# Minibinder mutants against a MarR family regulator

The target is a MarR family transcriptional regulator from Anaerostipes.

Target sequence: MYEDDGIYHLLLKINHKNFAIGFAYLKEAGLHPGQMPLITSLYKKEGVTQKEIADKLGIKPSTINVMIRRLEKKEFVIRKQDPEDQRRSLVYLTVHGRQIYEKISGAAVDIKDQVMNTFTEDEKEELFRLLTKFYEGLEKLVDLEMGTCKCKE

Starting binder: MTEDERKVDELFEAYELAEVELFEAQRISNELFENGDHKLAVETFNFALVEAFGRIERRSLRLLE

Predicted starting complex, target first:
Amino acid sequence: MYEDDGIYHLLLKINHKNFAIGFAYLKEAGLHPGQMPLITSLYKKEGVTQKEIADKLGIKPSTINVMIRRLEKKEFVIRKQDPEDQRRSLVYLTVHGRQIYEKISGAAVDIKDQVMNTFTEDEKEELFRLLTKFYEGLEKLVDLEMGTCKCKE
Amino acid sequence: MTEDERKVDELFEAYELAEVELFEAQRISNELFENGDHKLAVETFNFALVEAFGRIERRSLRLLE
């Protein structure tokens, strides 16, 4: 069925399914979605202080310490004393933490590919066009409801 | 428990609540849709999404404090 309410209902179900699948993978790995920015940051650049992570993510340093301690307890990260400043600790991903991040990232790619491989190229192009049209319609409504535009000119 | 630990716990709880609440909301919404109450099905699911993600957003913002 493809009446207007049916189309919108399907979009909501797709959105929720994506959330549920992603959350299930993270929970199986022993992670919460809230920890992903921290792990992603370390994957890109490890050997950094807790303050550097906090500054990059915009999170209070004491709160980052809590998150790091929980990841350390699960052996996703380790802390090593900075050889040039004994009051500083540098944070690294463990082999386990790096492998888990890569597995989660790979699983997301595999899921996308499995779904998209059921489409022809023409279907992908049409789907992209239609979803873009829907997104732009929603974007116009957000702009009207907010009554402000943050973009300059 | 420190205030920082509580903030992290509350954020993680918000994600766990979202999982449970959205699963139940989808089940109810699907039943409404199958029974022909399409508008109510959409409204039910949409409100659940707004509530769950709004809680996550508010608790995430507390980490900046």
């Amino acid at each position: 069925m493809y009446e207007d309410d049916g189309i919108y209902h399907l979009l909501l179900k797709i959105n929720h399914k994506n959330f549920a699948i992603g959350f299930a993978y993270l929970k199986e790995a022993g992670l919460h979605p809230g920890q992903m920015p921290l792990i992603t940051s370390l994957y890109k650049k490890e050997g950094v202080t807790q303050k550097e992570i906090a500054d990059k993510l915009g999170i209070k340093p004491s709160t980052i310490n809590v998150m790091i301690r929980r990841l350390e307890k699960k052996e996703f990260v380790i802390r090593k004393q900075d050889p040039e400043d004994q009051r500083r600790s540098l944070v690294y991903l463990t082999v386990h933490g790096r492998q888990i991040y890569e597995k989660i990232s790979g699983a997301a790619v595999d899921i996308k590919d499995q779904v998209m491989n059921t489409f022809t190229e023409d279907e992908k192009e049409e789907l992209f066009r239609l979803l873009t049209k829907f997104y732009e319609g929603l974007e116009k409504l957000v702009d009207l409801e907010m009554g402000t535009c943050k973009c300059k000119e | 428990m420190t205030e920082d630990e509580r903030k992290v716990d509350e954020l993680f709880e918000a994600y766990e609540l979202a999982e449970v609440e959205l699963f139940e909301a989808q089940r109810i919404s699907n039943e409404l849709f199958e029974n022909g109450d399409h508008k109510l099905a959409v409204e039910t699911f949409n409100f659940a999404l707004v509530e769950a993600f709004g809680r996550i957003e508010r608790r995430s913002l507390r980490l900046l404090e």

All structures and effects on binding described here are computed predictions, not laboratory measurements.

## L to K at position 22

The first mutant changes L to K at position 22, in the binder's first helix, where the leucine rests against target H16 and F19. Predicted affinity turns out lower than for the starting design, which is kept. The mutant cannot be placed reliably, but a charge is probably costly to bury between these rings.

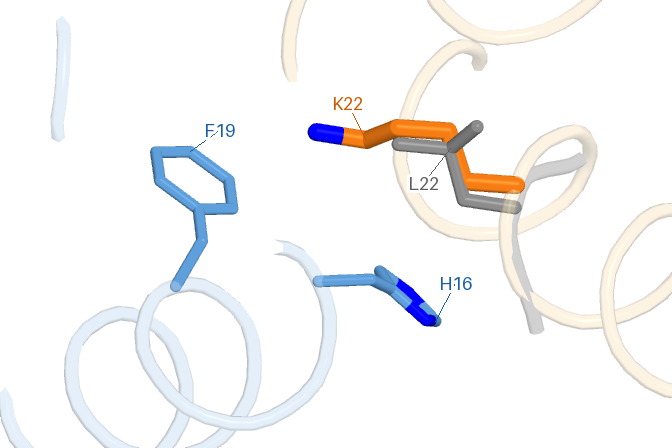
L to K at binder position 22, with the old side chain gray, the new one orange, and target H16 and F19 blue. Each close-up shows one of several predicted models, with close polar atoms joined by dashes; the text goes by what most predictions agree on, which may be fewer bonds.

## D to Q at position 4, E to I at 5, E to W at 65

Binder D4 hydrogen-bonds to target S62 and T63, E5 meets target V66 and pairs with R69, and terminal E65 grazes target K60. With these mutations in place, the target is predicted to be engaged worse than by the starting design. No dependable arrangement emerges; losing acids near a basic patch may contribute.

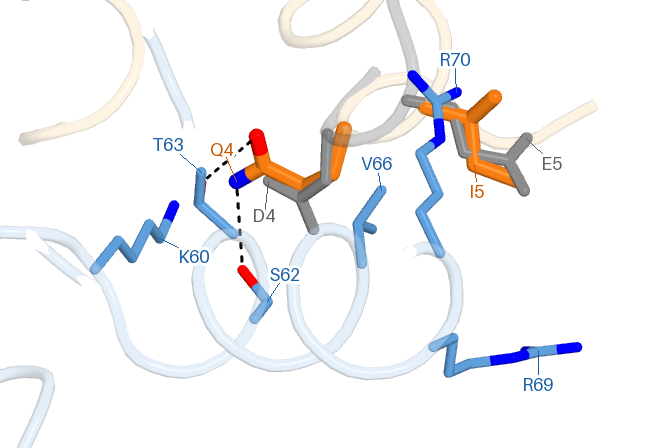
D to Q at position 4 and E to I at 5, with target S62, T63, V66 and R69.

## H to N at position 38, A to H at 41, V to W at 42

On the binder's second helix, H38 hydrogen-bonds to target E3, A41 brushes target H9, and V42 nestles among target D5, Y8 and H9. What these mutations do to predicted binding is weaken it greatly. The new contacts are uncertain, though two larger side chains could crowd this corner.

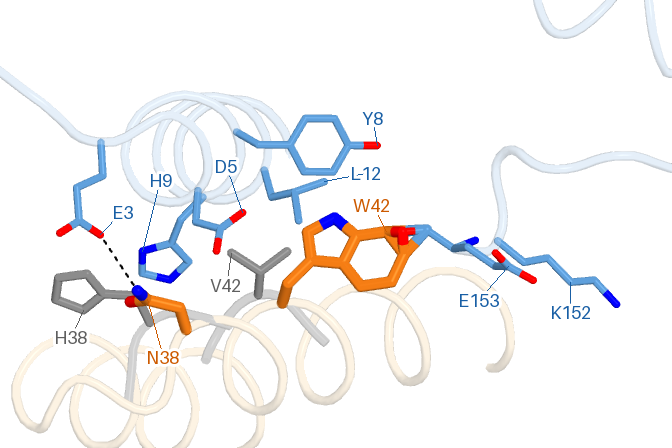
V to W at position 42 and H to N at 38, with target E3, D5, Y8 and H9.

## L to Q at position 64

The binder is altered by L to Q at position 64, where the leucine lies against G58 in a target loop. Its modelled grip is thereby tightened, making this the best design so far. Q64 only skims target G58, I59 and K60, so contacts explain little; a polar residue may suit this edge better.

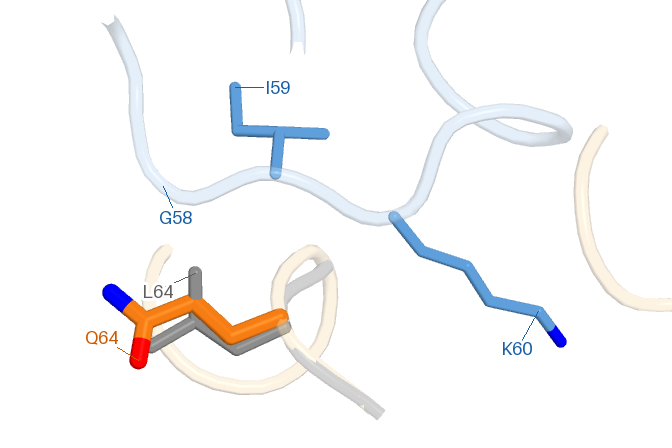
L to Q at position 64, with target G58, I59 and K60.

## Q to E at position 26

Binder Q26, in the first helix, leans on target H16 and hydrogen-bonds to it. Predicted affinity following the change to E turns out higher, and the mutation is carried forward. E26 keeps those contacts, touches target K13 and forms a salt bridge with K17, while binder N30 gains a hydrogen bond to target K13. The negative charge likely complements the two lysines.

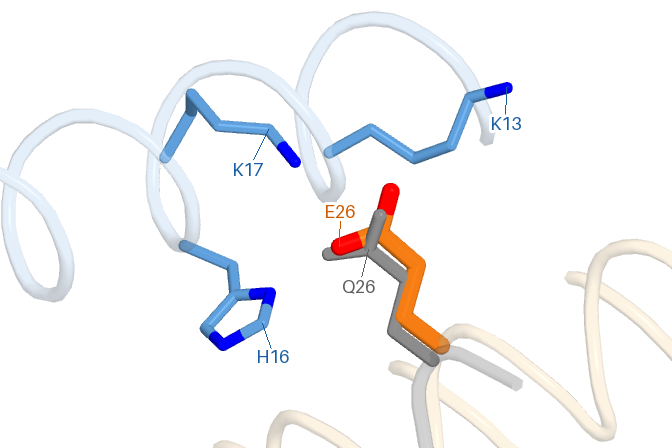
Q to E at position 26, with target K13, H16 and K17.

## A to Y at position 41

Binder A41 makes only slight contact with target H9. With tyrosine in its place, modelled engagement is far worse than for the best design so far. Y41 touches target D5 and H9 and hydrogen-bonds to the backbone of D5 and G6, but binder F33 loses its hold on target G6 and H9. The ring seems to displace packing worth more than its new bonds.

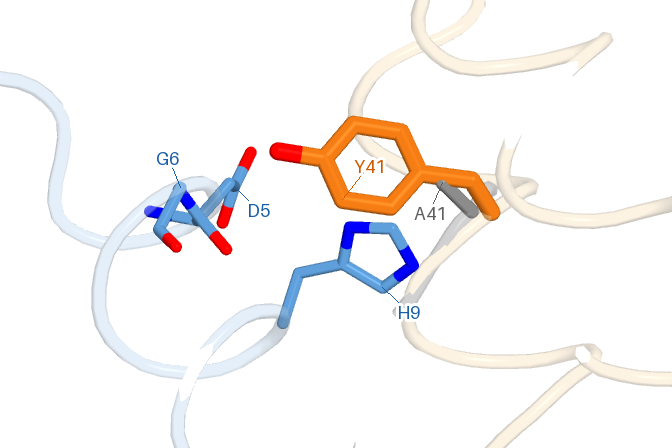
A to Y at position 41, with target D5, G6 and H9.

## S to N at position 29, F to N at 45, N to Y at 46

Binder S29 hydrogen-bonds to target H9, F45 covers target L12, K13 and H16, and N46 grazes target L12. The effect of the three mutations is to weaken predicted binding sharply.

N29 loses the hydrogen bond, and Y46 makes only glancing contacts. N45 still touches target L12 and bonds to H16, but binder E26 loses its own H16 bond and its packing against target K13. A polar residue at 45 may disrupt this cluster, though its effect is not isolated.

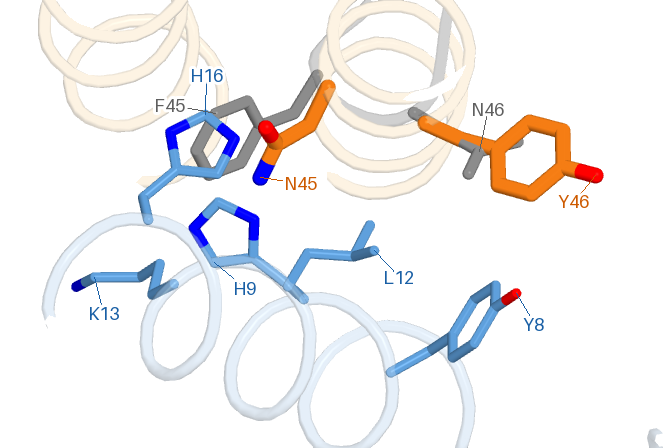
F to N at position 45 and N to Y at 46, with target Y8, L12, K13 and H16.

## E to D at position 5, E to W at 16, A to Y at 41

The binder is altered at E5, which touches target V66, at E16, which touches target F23, and at A41, beside target H9. Its predicted grip is thereby greatly loosened, and no trustworthy bound structure results. Y41 is a plausible cause given its effect alone, so the other two mutations cannot be judged.

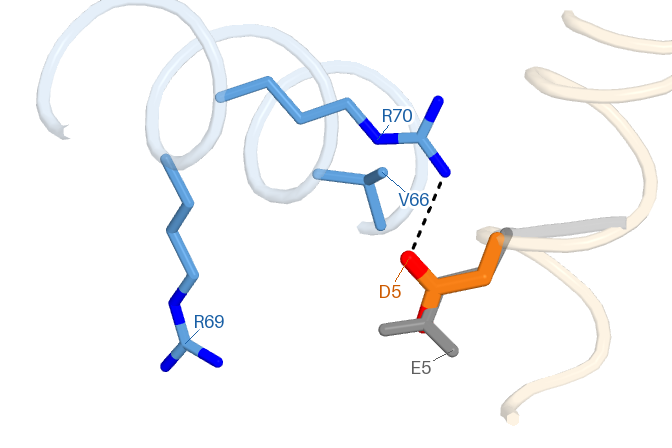
E to D at position 5, with target V66, R69 and R70.

## N to K at position 35

Binder N35, late in the first helix, has no lasting contact with the target. Computed affinity following the change to K turns out about the same, and N35 stays. K35 makes no stable contact either. The salt bridge from binder E26 to target K17 disappears, suggesting that this bridge alone does not explain the value of E26.

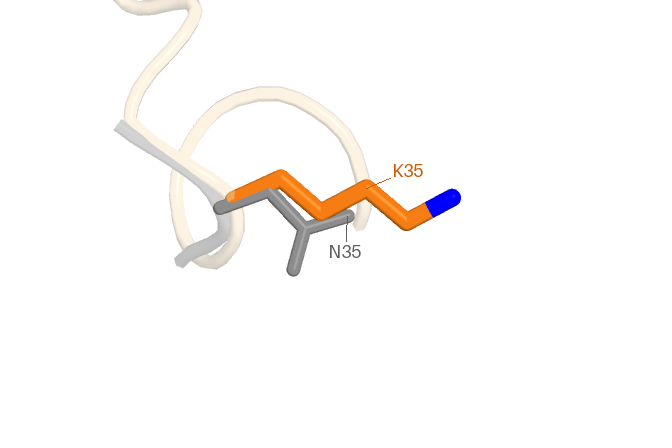
N to K at position 35, with no target residue near enough to draw.

## E to D at position 65

The binder's terminal E65 just reaches target K60. With D in its place, the target is predicted to be engaged about as well as by the best design so far, which is retained. D65 keeps the charge and the faint contact, probably leaving little to distinguish them.

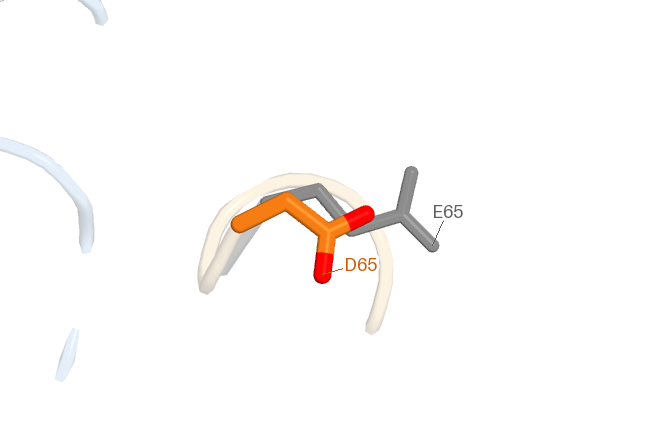
E to D at position 65, with no target residue within drawing range.

## F to E at position 12, E to Y at 19, E to Q at 65

Binder F12 lies against target H32, G34 and Q35, with a backbone hydrogen bond to H32. Binder E19 touches target F23 and pairs with K27, and E65 brushes target K60. What these mutations do to predicted binding is strengthen it, and all three are carried forward.

E12 touches only target H32, Y19 lies across target A20 and F23, and Q65 still brushes target K60. Binder D4 loses a salt bridge to that lysine. An aromatic ring on a nonpolar patch may outweigh the losses, but the gain belongs to the set.

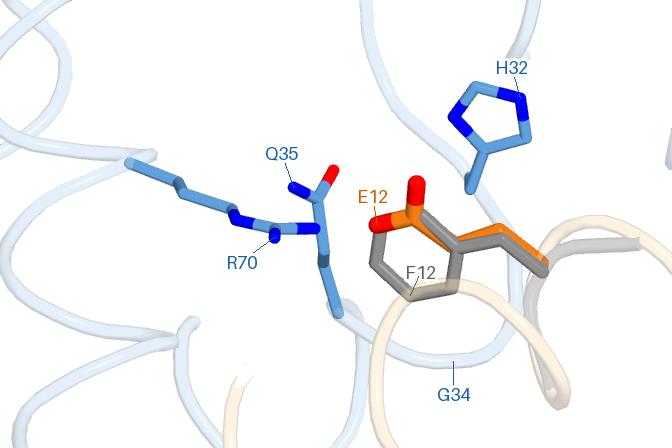
F to E at position 12, with target H32, G34 and Q35.

## A to F at position 18, F to H at 23, Q to T at 64

The binder is altered at A18, against target F19, at F23, against target H16 and A20, and at Q64, skimming target G58 to K60. Its modelled grip is thereby much loosened. F18 still meets target F19, but binder Y15 and L22 lose that contact. H23 only grazes target H16, T64 behaves like Q64, and binder H38 loses its bond to target E3. Crowding at 18 and poorer packing at 23 are both plausible causes.

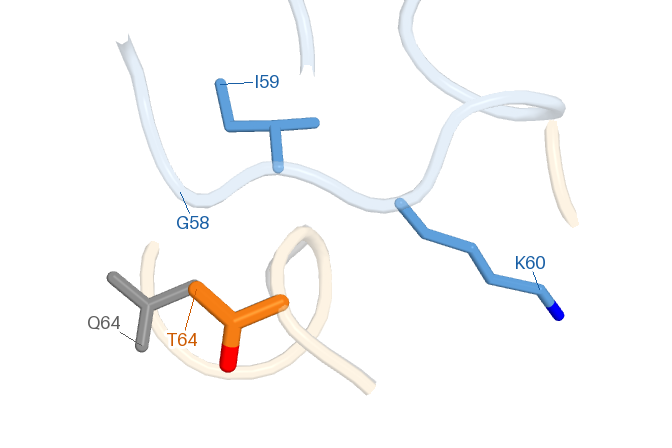
Q to T at position 64, with target G58, I59 and K60.

## F to L at position 45

Binder F45 spans target L12, K13 and H16. Predicted affinity following the change to L turns out higher, giving a new best design so far. L45 keeps target L12 and K13, and binder L49 now reaches target H16, although binder E16 loses a hydrogen bond to target H32. A smaller hydrophobic residue may let the second helix settle more comfortably.

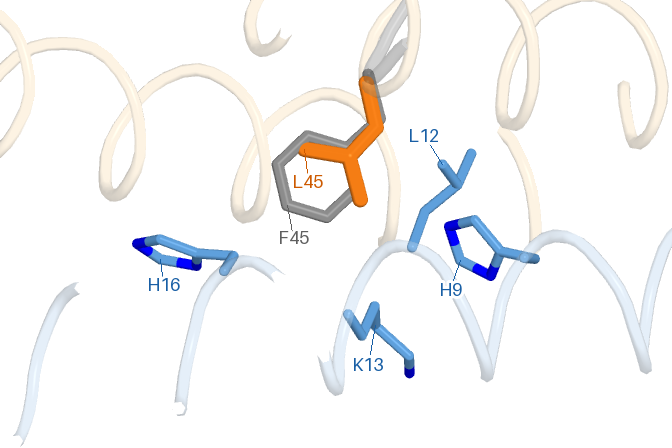
F to L at position 45, with target L12, K13 and H16.

## V to L at position 42

Binder V42 sits among target D5, Y8 and H9. With L in its place, expected engagement roughly matches the best design so far, and valine stays. L42 has the same partners, and binder F33 adds contact with target D5. The site apparently tolerates an extra carbon without rewarding it.

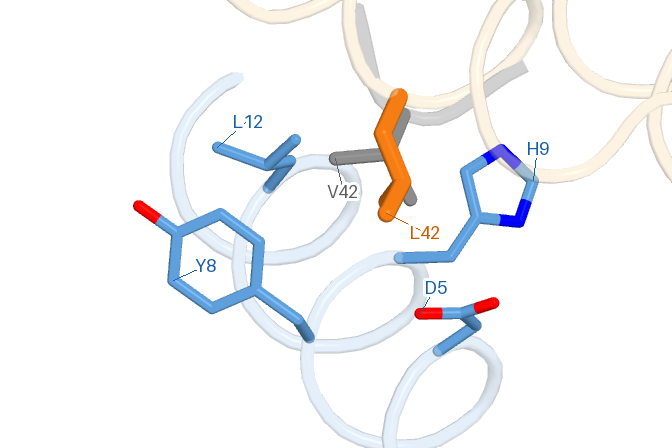
V to L at position 42, with target D5, Y8 and H9.

## D to P at position 9, Y to F at 19, L to I at 22

Binder D9 forms a salt bridge with target R70, Y19 covers target A20 and F23, and L22 meets target H16 and F19. Together the mutations weaken predicted binding severely. The replacements at 19 and 22 keep their partners, but P9 loses the bridge, binder D4 lets go of target T63, and binder F23 leaves target A20. Proline, which distorts helices, is the likeliest cause, though it is not tested alone.

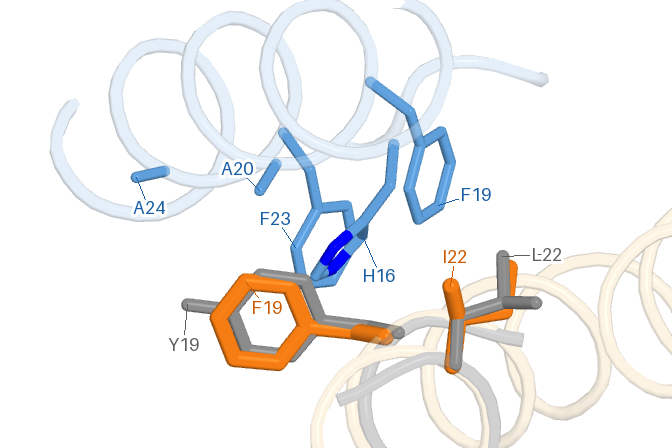
Y to F at position 19 and L to I at 22, with target H16, F19, A20 and F23.

## Y to M at position 19

The binder is altered by Y to M at position 19, removing the ring that rests on target A20 and F23. Its computed grip is thereby loosened, and tyrosine stays. M19 keeps both partners and adds target F19, while binder N46 loses target L12. A rigid ring may fit this surface better than a flexible chain.

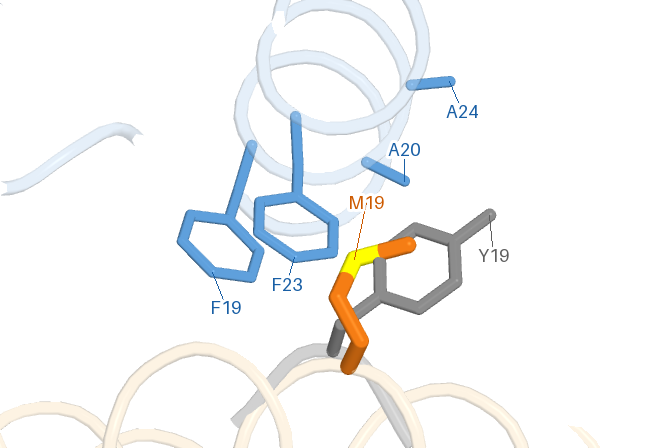
Y to M at position 19, with target F19, A20 and F23.

## E to Q at position 26

Binder E26 touches target K13, hydrogen-bonds to H16 and pairs with K17. Predicted affinity following the return to Q turns out lower, so E26 is kept. Q26 retains target K13 and H16, but the salt bridge goes, as does the bond from binder N30 to target K13. Since the two side chains are similar in shape, charge is the likely difference.

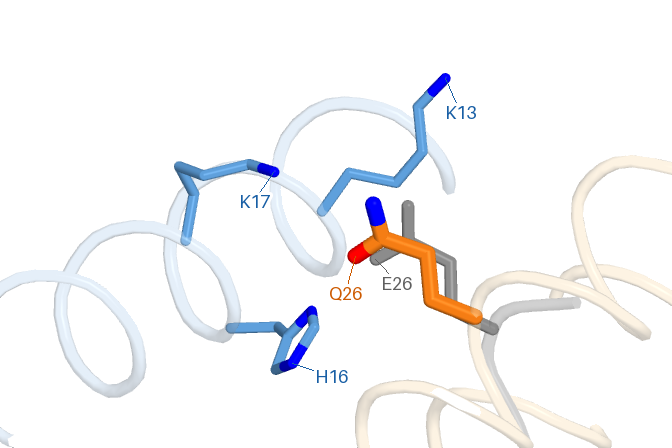
E to Q at position 26, with target K13, H16 and K17.

## The overall best design

Final binder: MTEDERKVDELEEAYELAYVELFEAERISNELFENGDHKLAVETLNFALVEAFGRIERRSLRLQQ

This design carries F to E at position 12, E to Y at 19, Q to E at 26, F to L at 45, L to Q at 64 and E to Q at 65. It is predicted to bind far better than the start, and its interface is modelled with confidence.

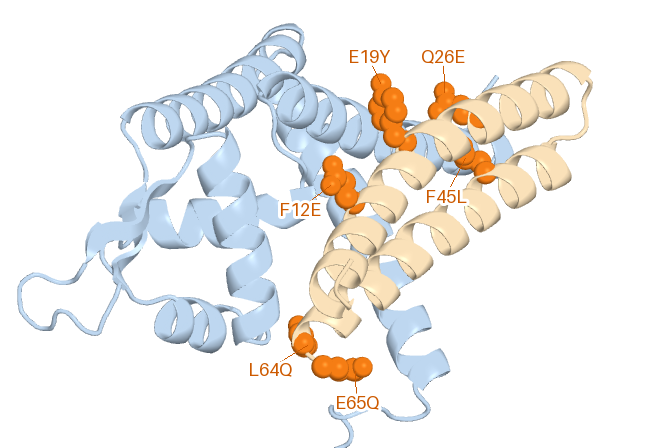
The final complex, with the target pale blue, the binder pale orange and side chains that differ from the start as orange spheres.

## What this target wants from a binder

The predictions favor a largely hydrophobic face along the target helix bearing L12, H16, F19, A20 and F23, supplied by binder Y15, A18, Y19, L22, F23, L45, L49 and F53. Single mutations support leucine over lysine at 22, leucine over phenylalanine at 45, and tyrosine over methionine at 19. Beside this face, they favor glutamate at 26, near target K13 and K17.

At one end, binder S29, F33, H38 and V42 meet the target between E3 and H9. Here alanine is strongly preferred to tyrosine at 41, and either valine or leucine serves at 42. At the other end, the best design keeps binder D4 against target S62 and T63, D9 against target R70, and a backbone bond from L63 to target K60. Glutamine is preferred to leucine at 64, while the single mutations at 35 and 65 make little difference.

The predictions argue against a positive charge at 22 and bulk at 41. Less certainly, because they occur only in combinations, they also discourage large rings at 18 and 42, polar residues at 23 and 45, and proline at 9.